# Side-chain swaps in a minibinder against pseudouridine synthase

The target was a pseudouridine synthase from Lactobacillales.

Target sequence: MLLGQLLLESNLGTRKEIKRLFKDGKILVNQQVVYEFGTVVDPSWMTITVDEVPLETNITHTYYIAHKPKGYVSANKDAQFPTVLDLIAPEDNPGNLSISGRLDRDAHGLVFLTNNGQLHYILQQPKFDIEKTYRVTVNGLMDGKMVAAFEAGVVFEDGTVCKPATLDILTASAQSSTGIVRISQGQRHQIKKMFLACGVKVTDLFRQKIGPLDLGDLPEGAYRSLNETEKLAVMDMFLLYNRRNG

Starting binder sequence: RPPTLKEAMDIAFEDLVEAAEYNGMDAEEILKQALYAFDFVYFGSEEDFEDDEFFELANDFIDRLAEEMGIDLDEARATARDYEREFRRRYLR

Structure prediction before any mutation:
Amino acid sequence: MLLGQLLLESNLGTRKEIKRLFKDGKILVNQQVVYEFGTVVDPSWMTITVDEVPLETNITHTYYIAHKPKGYVSANKDAQFPTVLDLIAPEDNPGNLSISGRLDRDAHGLVFLTNNGQLHYILQQPKFDIEKTYRVTVNGLMDGKMVAAFEAGVVFEDGTVCKPATLDILTASAQSSTGIVRISQGQRHQIKKMFLACGVKVTDLFRQKIGPLDLGDLPEGAYRSLNETEKLAVMDMFLLYNRRNG
Amino acid sequence: RPPTLKEAMDIAFEDLVEAAEYNGMDAEEILKQALYAFDFVYFGSEEDFEDDEFFELANDFIDRLAEEMGIDLDEARATARDYEREFRRRYLR
């Protein structure tokens, strides 16, 4: 939820009166002064202090990462295929979760799930340069020309120029290569199109990271809650987004 | 200089249209995301403004969004009307 929504719902005054509290440095989130109504918060683990008094709330948000298997769709419902929400236990209320960072059915790896709608809204903005990290296997050679093409911005046959990305080659051969791709642009099938423009086809697409979130050793088909450090890191990405967009 | 209320709404509109295209959102999801955009504009704006000015801009936004994205205009307007009613009940006396 937004901090300003929480403060208005708590009967602390009008928008103007609360704006004065912000200007006077009277509003703290986790012991840090906050000046903006539009700050995304979760009071279930963030301490919100108004004029030195902790604000009491009953609001709870949930935050999961999941290791999406191949063959699963990134949707709330699907008539034909299992969904990433089907991985979530019924007691964790999968129907309340929004899917941030959708993966194609034939890709696997990290997906982020939350019922914090304002956070989800921000994370869906393509202009927010959230870096994603993939391990990619292709059916041919990765080489230094390909690395340079990624860094310069891959050019599609239709003349579209991709944003700069990085390709770190792990193994390379004429038959198969594996590398790490770091990319902030998230157009549909973009990584596959980039490699196709370089003359090779993706045979495996695995997302390891979304911004500060790392899949780590989470088994395929498993999910877990974020820890406090990870929640803070995700909220810090939102603060950077606010600064860039005014 | 920070954006005016109208400029913030125009930025949010452009951002939402781009996000909707990139994510392949349906009409229901687009309208839901518009309500979050309104919240971010209202609570993110630094200028003083009248609440009626904000809702007039939100109504213009929803009409433009319905035209741009091919959403049923009556559904979009009902969504905006329900948003204003609920917003006033919760946040405005």

All structures and binding effects described here were computed, not measured.

## D15→F, E18→I and A19→Y

The starting design was the first template, the running best against which variants were judged. In its helix 1, D15 formed a salt bridge with target K127, E18 lay against target P126, and A19 grazed that loop.

Modelled with the target, this variant was seemingly a far weaker binder and was dropped. F15 and Y19 met target Q124, but I18 lost contact and the binder shifted. Losing the charge pair while adding bulk may explain this.

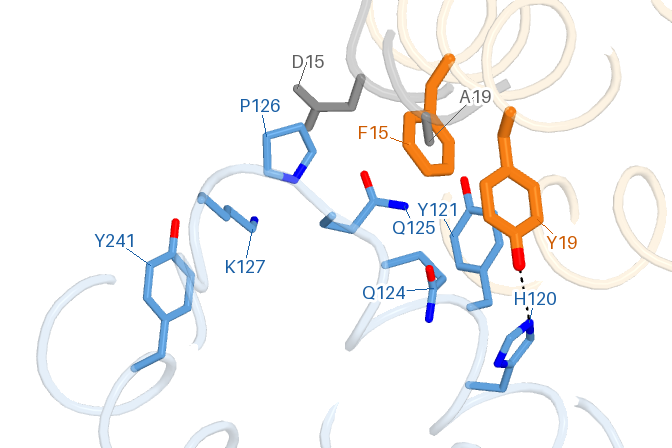
D15→F and A19→Y near target Q124 to K127, with old side chains gray, new ones orange and target residues blue. Here and below, any dashes link polar atoms that lie close in one sampled model; the description keeps to bonds found in a majority of the models.

## Q33→M

Binder Q33, in helix 2, rested against target Y121. The swap appeared to have no effect on predicted binding, so the template stayed. M33 touched target Y121 and H120, suggesting that a flexible nonpolar chain could replace the amide.

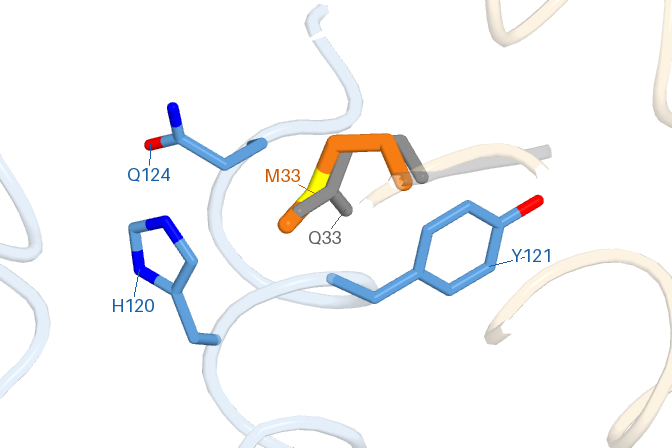
Q33→M beside target H120, Y121 and Q124.

## P3→V, Q33→R and D39→T

Binder loop residue P3 had no steady partner; in helix 2, Q33 touched target Y121 and D39 hydrogen-bonded to target Q5.

The predicted strength of binding shrank, and the template stood. V3 remained free, R33 only skimmed the target, and T39 touched target Q5 and Q118 without the original hydrogen bond. Either helix 2 swap could have been responsible.

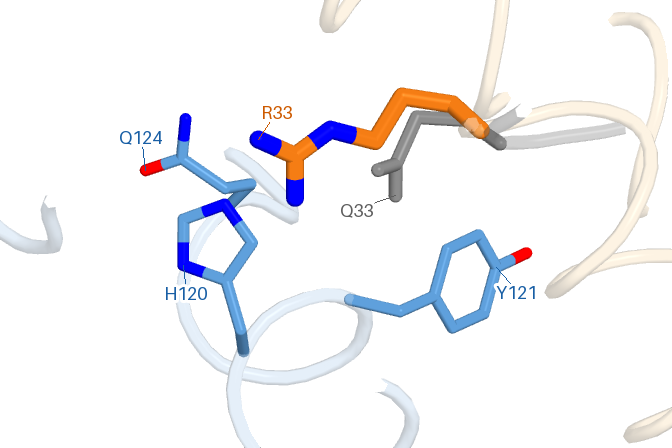
Q33→R beside target H120, Y121 and Q124.

## E18→D, N23→F and Y91→R

In binder helix 1, E18 touched target P126 and N23 grazed target Q124. Y91, in helix 4, covered target Q5, L8 and E9.

These swaps seemed to hurt predicted binding and were discarded. F23 settled against target Q124 to P126, but D18 and R91 made no lasting contact. The lost packing probably outweighed the gain.

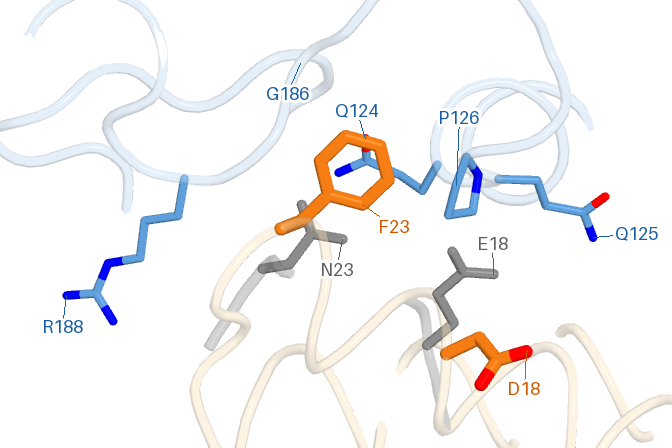
N23→F and E18→D near target Q124, Q125, P126 and R188.

## F49→T

Binder loop residue F49 leaned on target R15. The modelled variant was seemingly no different as a binder, and the template remained. T49 hardly reached that arginine, and binder S45 lost its backbone hydrogen bond to it, so both contacts looked dispensable.

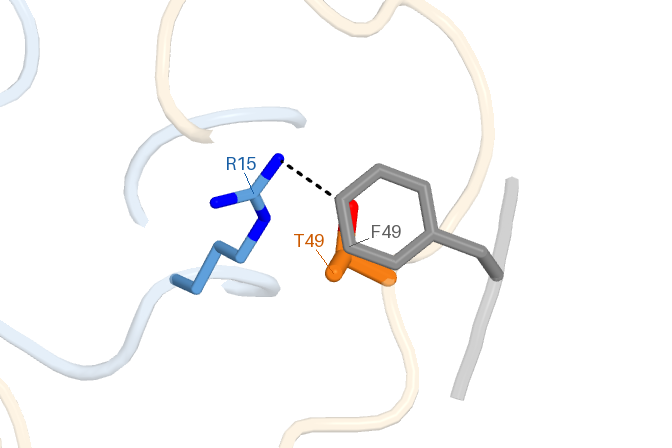
F49→T beside target R15.

## R90→G

R90, in binder helix 4, formed a salt bridge with target E9. The swap appeared to impair predicted binding severely and was rejected.

G90 merely brushed target T14, the binder shifted, and its F43 left target L2 and G4. The salt bridge may have held the binder in position, though glycine could also have loosened the helix.

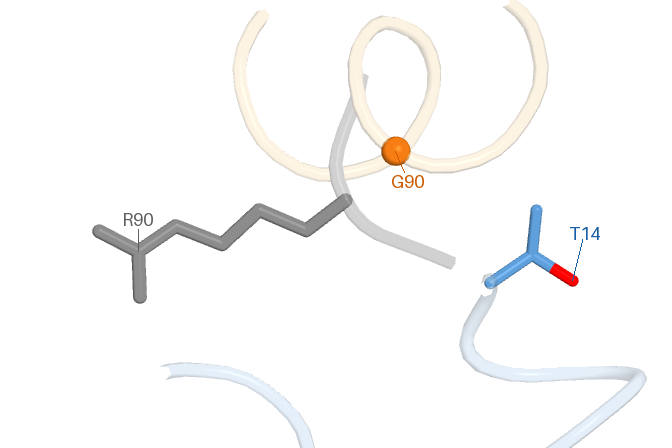
R90→G near target T14, with the old binder overlaid on the new pose.

## I11→R, Q33→M and A58→V

Binder I11, in helix 1, grazed target K127, Q33 touched target Y121, and A58, in helix 3, had no steady partner.

The computed strength of binding persisted, as did the template. M33 again met target H120 and Y121, while R11 and V58 made no stable contact, probably explaining their tolerance.

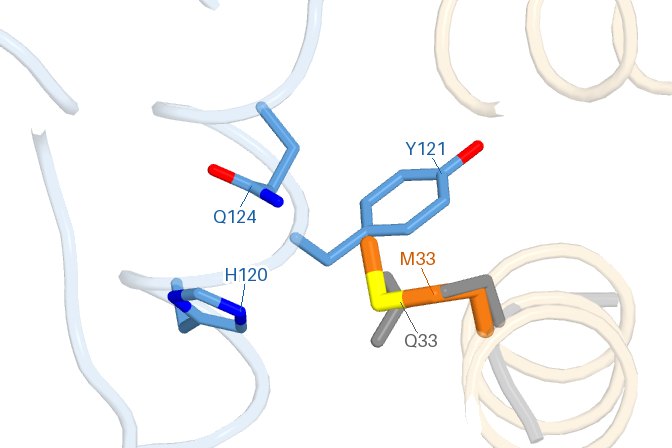
Q33→M with target H120, Y121 and Q124.

## Y22→F, A37→G and Y42→W

Y22, in binder helix 1, touched target P126 and hydrogen-bonded to target Q187. In helix 2, A37 met target Y121, and Y42 held target R15 through packing and a backbone hydrogen bond.

Together the swaps seemed to help predicted binding, and this variant became the template. F22 lay along target Q185 to Q187, G37 scarcely reached target Y121, and W42 added target L8 while retaining R15. The larger indole may have buried more nonpolar surface, but its contribution was not isolated.

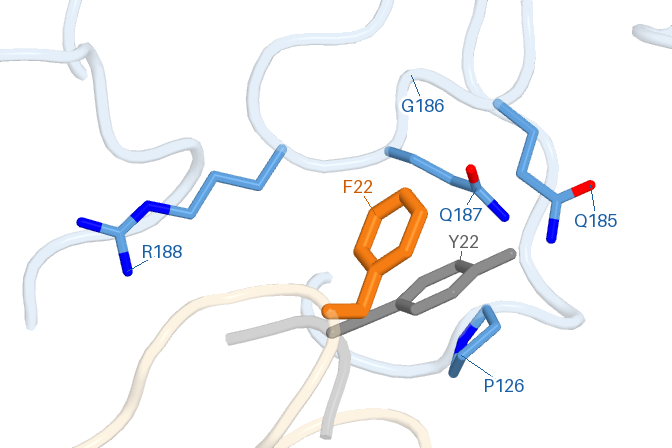
Y22→F near target P126 and Q185 to R188.

## A19→L, F43→S and Y91→N

In the new template, A19 touched target P126, and F43, in helix 2, nestled among target L2, G4, Q5, L8 and F37. Y91 covered target L8 and hydrogen-bonded to target Q5 and E9.

The modelled variant was seemingly a weaker binder and was set aside. L19 met target Q124. Of the rings' packing partners, S43 kept only target F37 and N91 only target Q5. Small polar side chains probably could not replace that aromatic coverage.

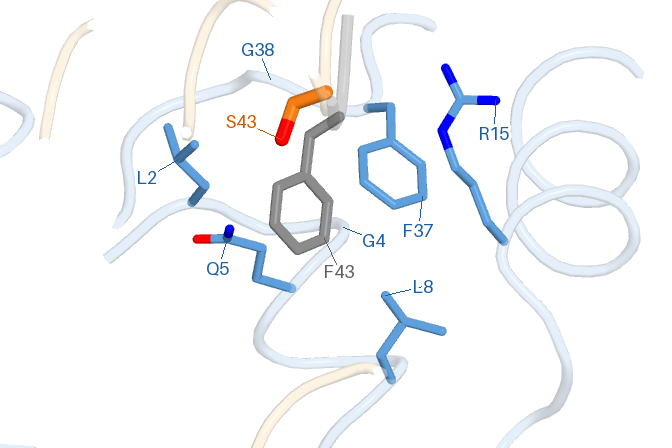
F43→S among target L2, G4, Q5, L8 and F37.

## F22→N

Binder F22 lay along target Q185, G186 and Q187. The swap appeared to improve predicted binding and entered the template.

N22 touched this region only lightly, and binder D15 moved its packing from target K127 to P126. A small amide may suit this polar loop better than a bare ring, but the contacts did not clearly explain the gain.

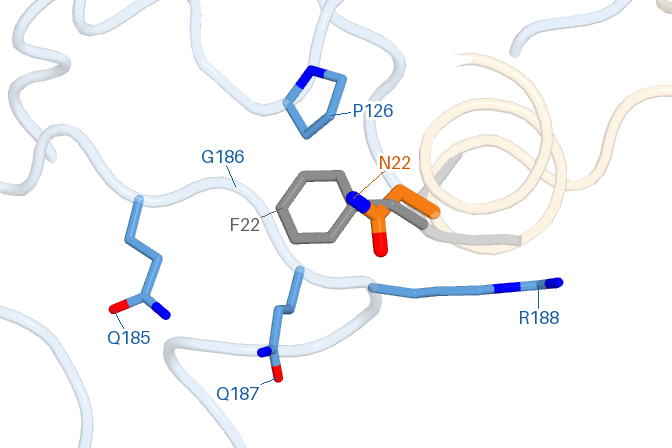
F22→N near target P126 and Q185 to R188.

## G24→E

Binder loop residue G24 brushed target R102 and R188. The predicted strength of binding held steady, and the template kept glycine. E24 rested on target R188 but approached the negative target D104, so repulsion may have offset the added contact.

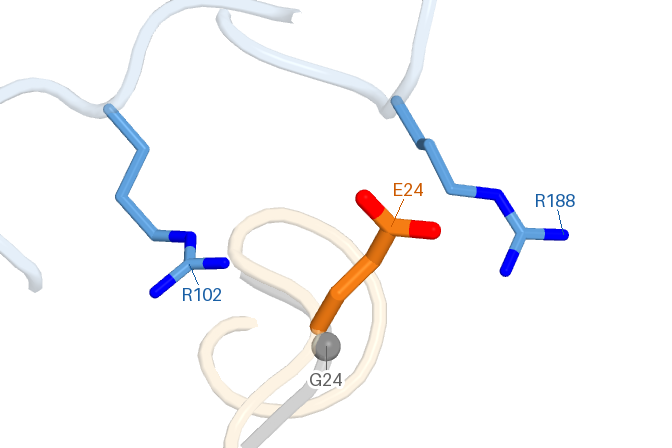
G24→E near target R102 and R188.

## N22→Y, M25→W and F40→L

Binder N22 skimmed the target's Q187 loop, and loop residue M25 touched target Q124. F40, in helix 2, sat among target L2, V40, Q118, Y121 and I122.

The combination seemed to hurt computed binding and was not kept. Y22 hydrogen-bonded to the backbone of target G186 and Q187, W25 stayed on target Q124, and L40 retained only target L2 and Y121. Restoring a ring at 22 may have undone the earlier gain, though the other swaps could have contributed.

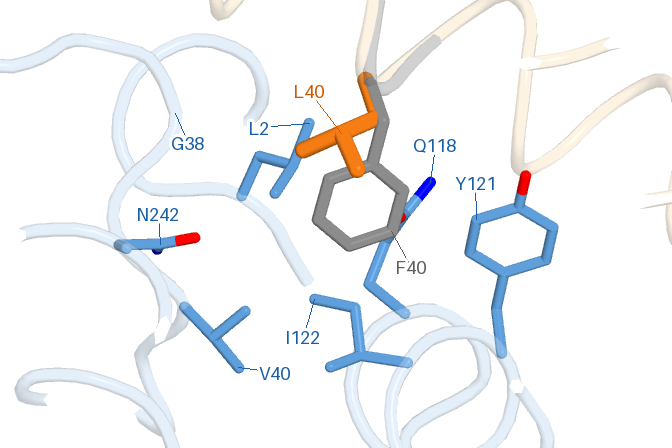
F40→L among target L2, V40, Q118, Y121 and I122.

## E21→Q, Y36→N and F43→L

E21, in binder helix 1, grazed target R188. In helix 2, Y36 covered target G117, Q118 and Y121, and F43 occupied the patch around target L8.

In the model, this variant was seemingly a much weaker binder, leaving the template unchanged. Q21 still grazed its partner, N36 hydrogen-bonded to the target's G117 backbone but left Q118, and L43 lost target G4 and L8. Removing both rings probably cost too much packing.

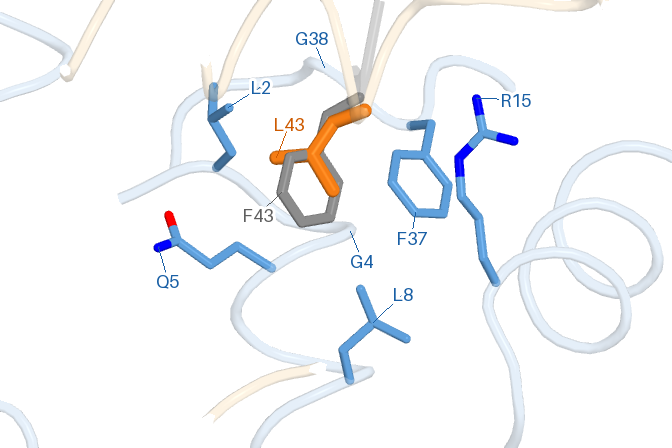
F43→L among target L2, G4, Q5, L8 and F37.

## D39→H, F40→L and F49→W

Binder D39 hydrogen-bonded to target Q5, F40 spanned the patch between target L2 and I122, and F49 leaned on target R15.

The swaps appeared to leave predicted binding unaffected and were not adopted. H39 made only glancing contacts, L40 kept just target L2, and W49 had no steady partner. New backbone hydrogen bonds, from binder Y36 and E47 to target Q118 and R15 respectively, may have compensated.

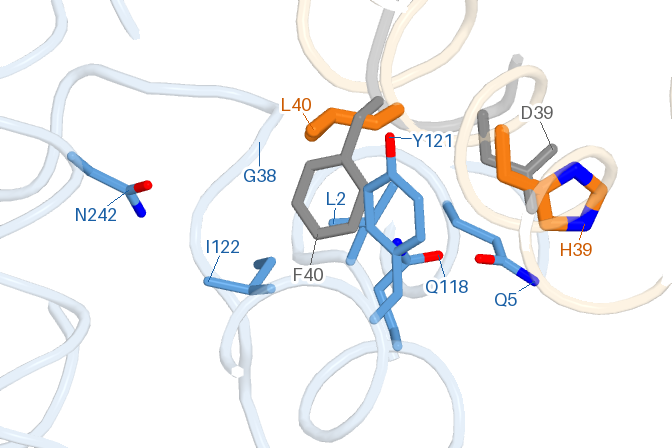
F40→L and D39→H near target L2, Q5, Q118 and Y121.

## G37→A

Binder G37 scarcely reached target Y121. With alanine restored, the expected strength of binding persisted, and the template stood. A37 regained contact with that tyrosine, so the earlier triple swap's benefit probably came from position 22, position 42 or both.

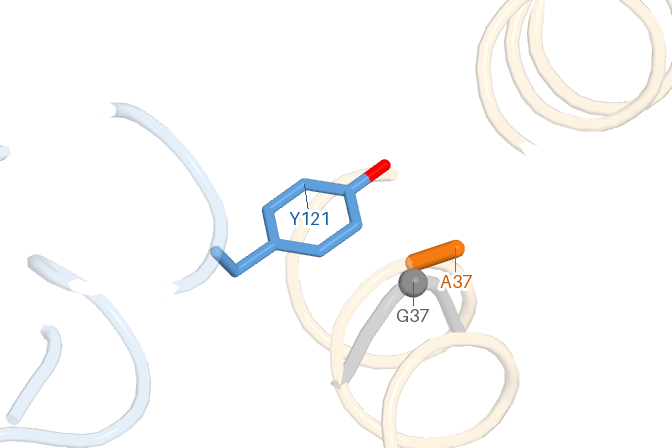
G37→A beside target Y121.

## G24→V

Binder G24 lightly touched target R102 and R188. Valine seemed not to matter for predicted binding and was not retained. Like glutamate, it rested on target R188, suggesting that contact there offered little.

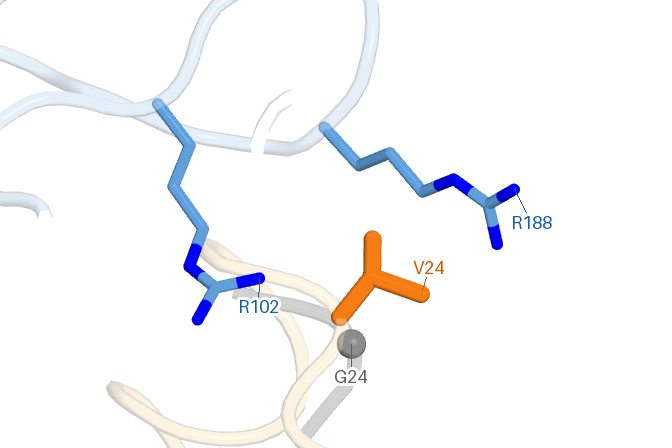
G24→V near target R102 and R188.

## F40→L

Binder F40 contacted target L2, V40, Q118, Y121 and I122. With this swap alone, the modelled variant was seemingly no different as a binder, and the template stayed.

L40 kept only target L2, while the binder's Y36 backbone again bonded to target Q118, perhaps compensating. This pointed to N22→Y or M25→W as the likelier cause of that earlier variant's decline.

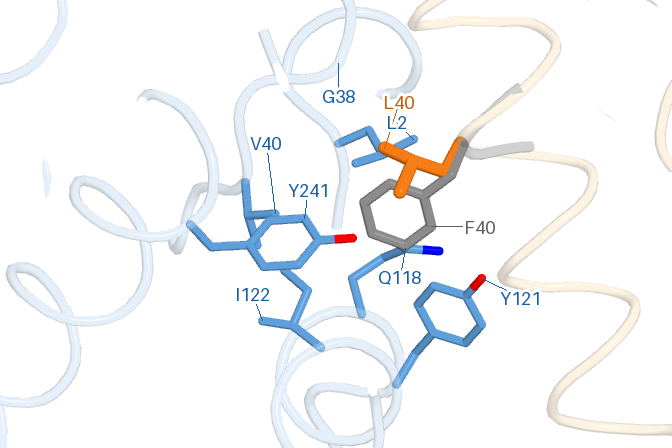
F40→L with target L2, V40, Q118, Y121 and I122.

## N23→Q, G37→I and S45→D

Binder N23 grazed target R102 and Q124, G37 skimmed target Y121, and loop residue S45 made a backbone hydrogen bond to target R15.

The swaps appeared to impair predicted binding greatly and were discarded. Q23 hydrogen-bonded to target Q124 and I37 met target Y121, while D45 lost the backbone bond and approached target E36. Charge repulsion and crowding by the branched isoleucine were both plausible causes.

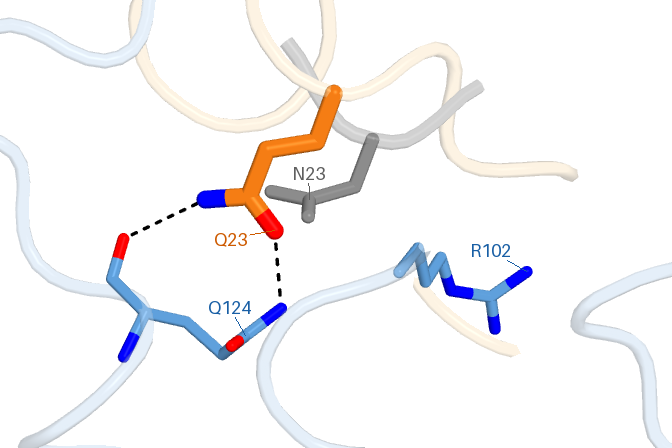
N23→Q near target R102 and Q124.

## The design with Y22→N, A37→G and Y42→W

The best design carried these swaps, reaching N22 by way of phenylalanine. It was predicted to bind better than the start, with a confidently modelled interface.

Final binder sequence: RPPTLKEAMDIAFEDLVEAAENNGMDAEEILKQALYGFDFVWFGSEEDFEDDEFFELANDFIDRLAEEMGIDLDEARATARDYEREFRRRYLR

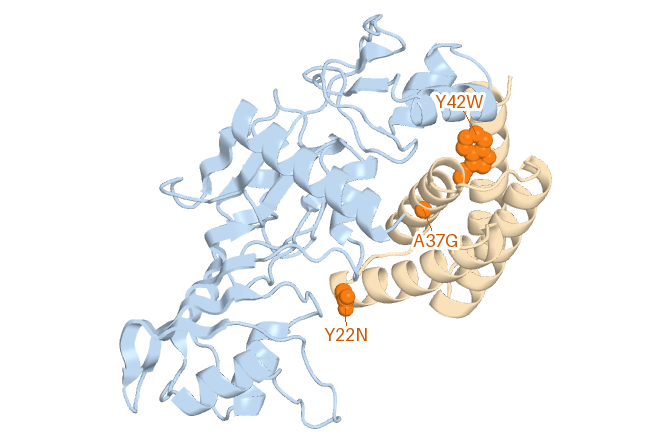
The final complex, with the target pale blue, the binder pale orange, and Y22→N, A37→G and Y42→W as orange spheres.

## What this target wants from a binder

The predictions favored aromatic binder residues at 42, 43 and 91 around target L8, and at 36 against target G117, Q118 and Y121, although that evidence came from combined swaps. They also favored keeping the salt bridges from binder R90 to target E9 and, less certainly, from binder D15 to target K127. At binder position 22, small polar asparagine outranked phenylalanine despite making less contact.

Binder position 40 tolerated leucine, 33 methionine, 49 threonine, 24 glutamate or valine, and 37 glycine or alanine. The predictions disfavored glycine at 90, along with combinations that removed the rings at 36, 43 or 91, replaced E18, or paired a bulky residue at 37 with an acid at 45.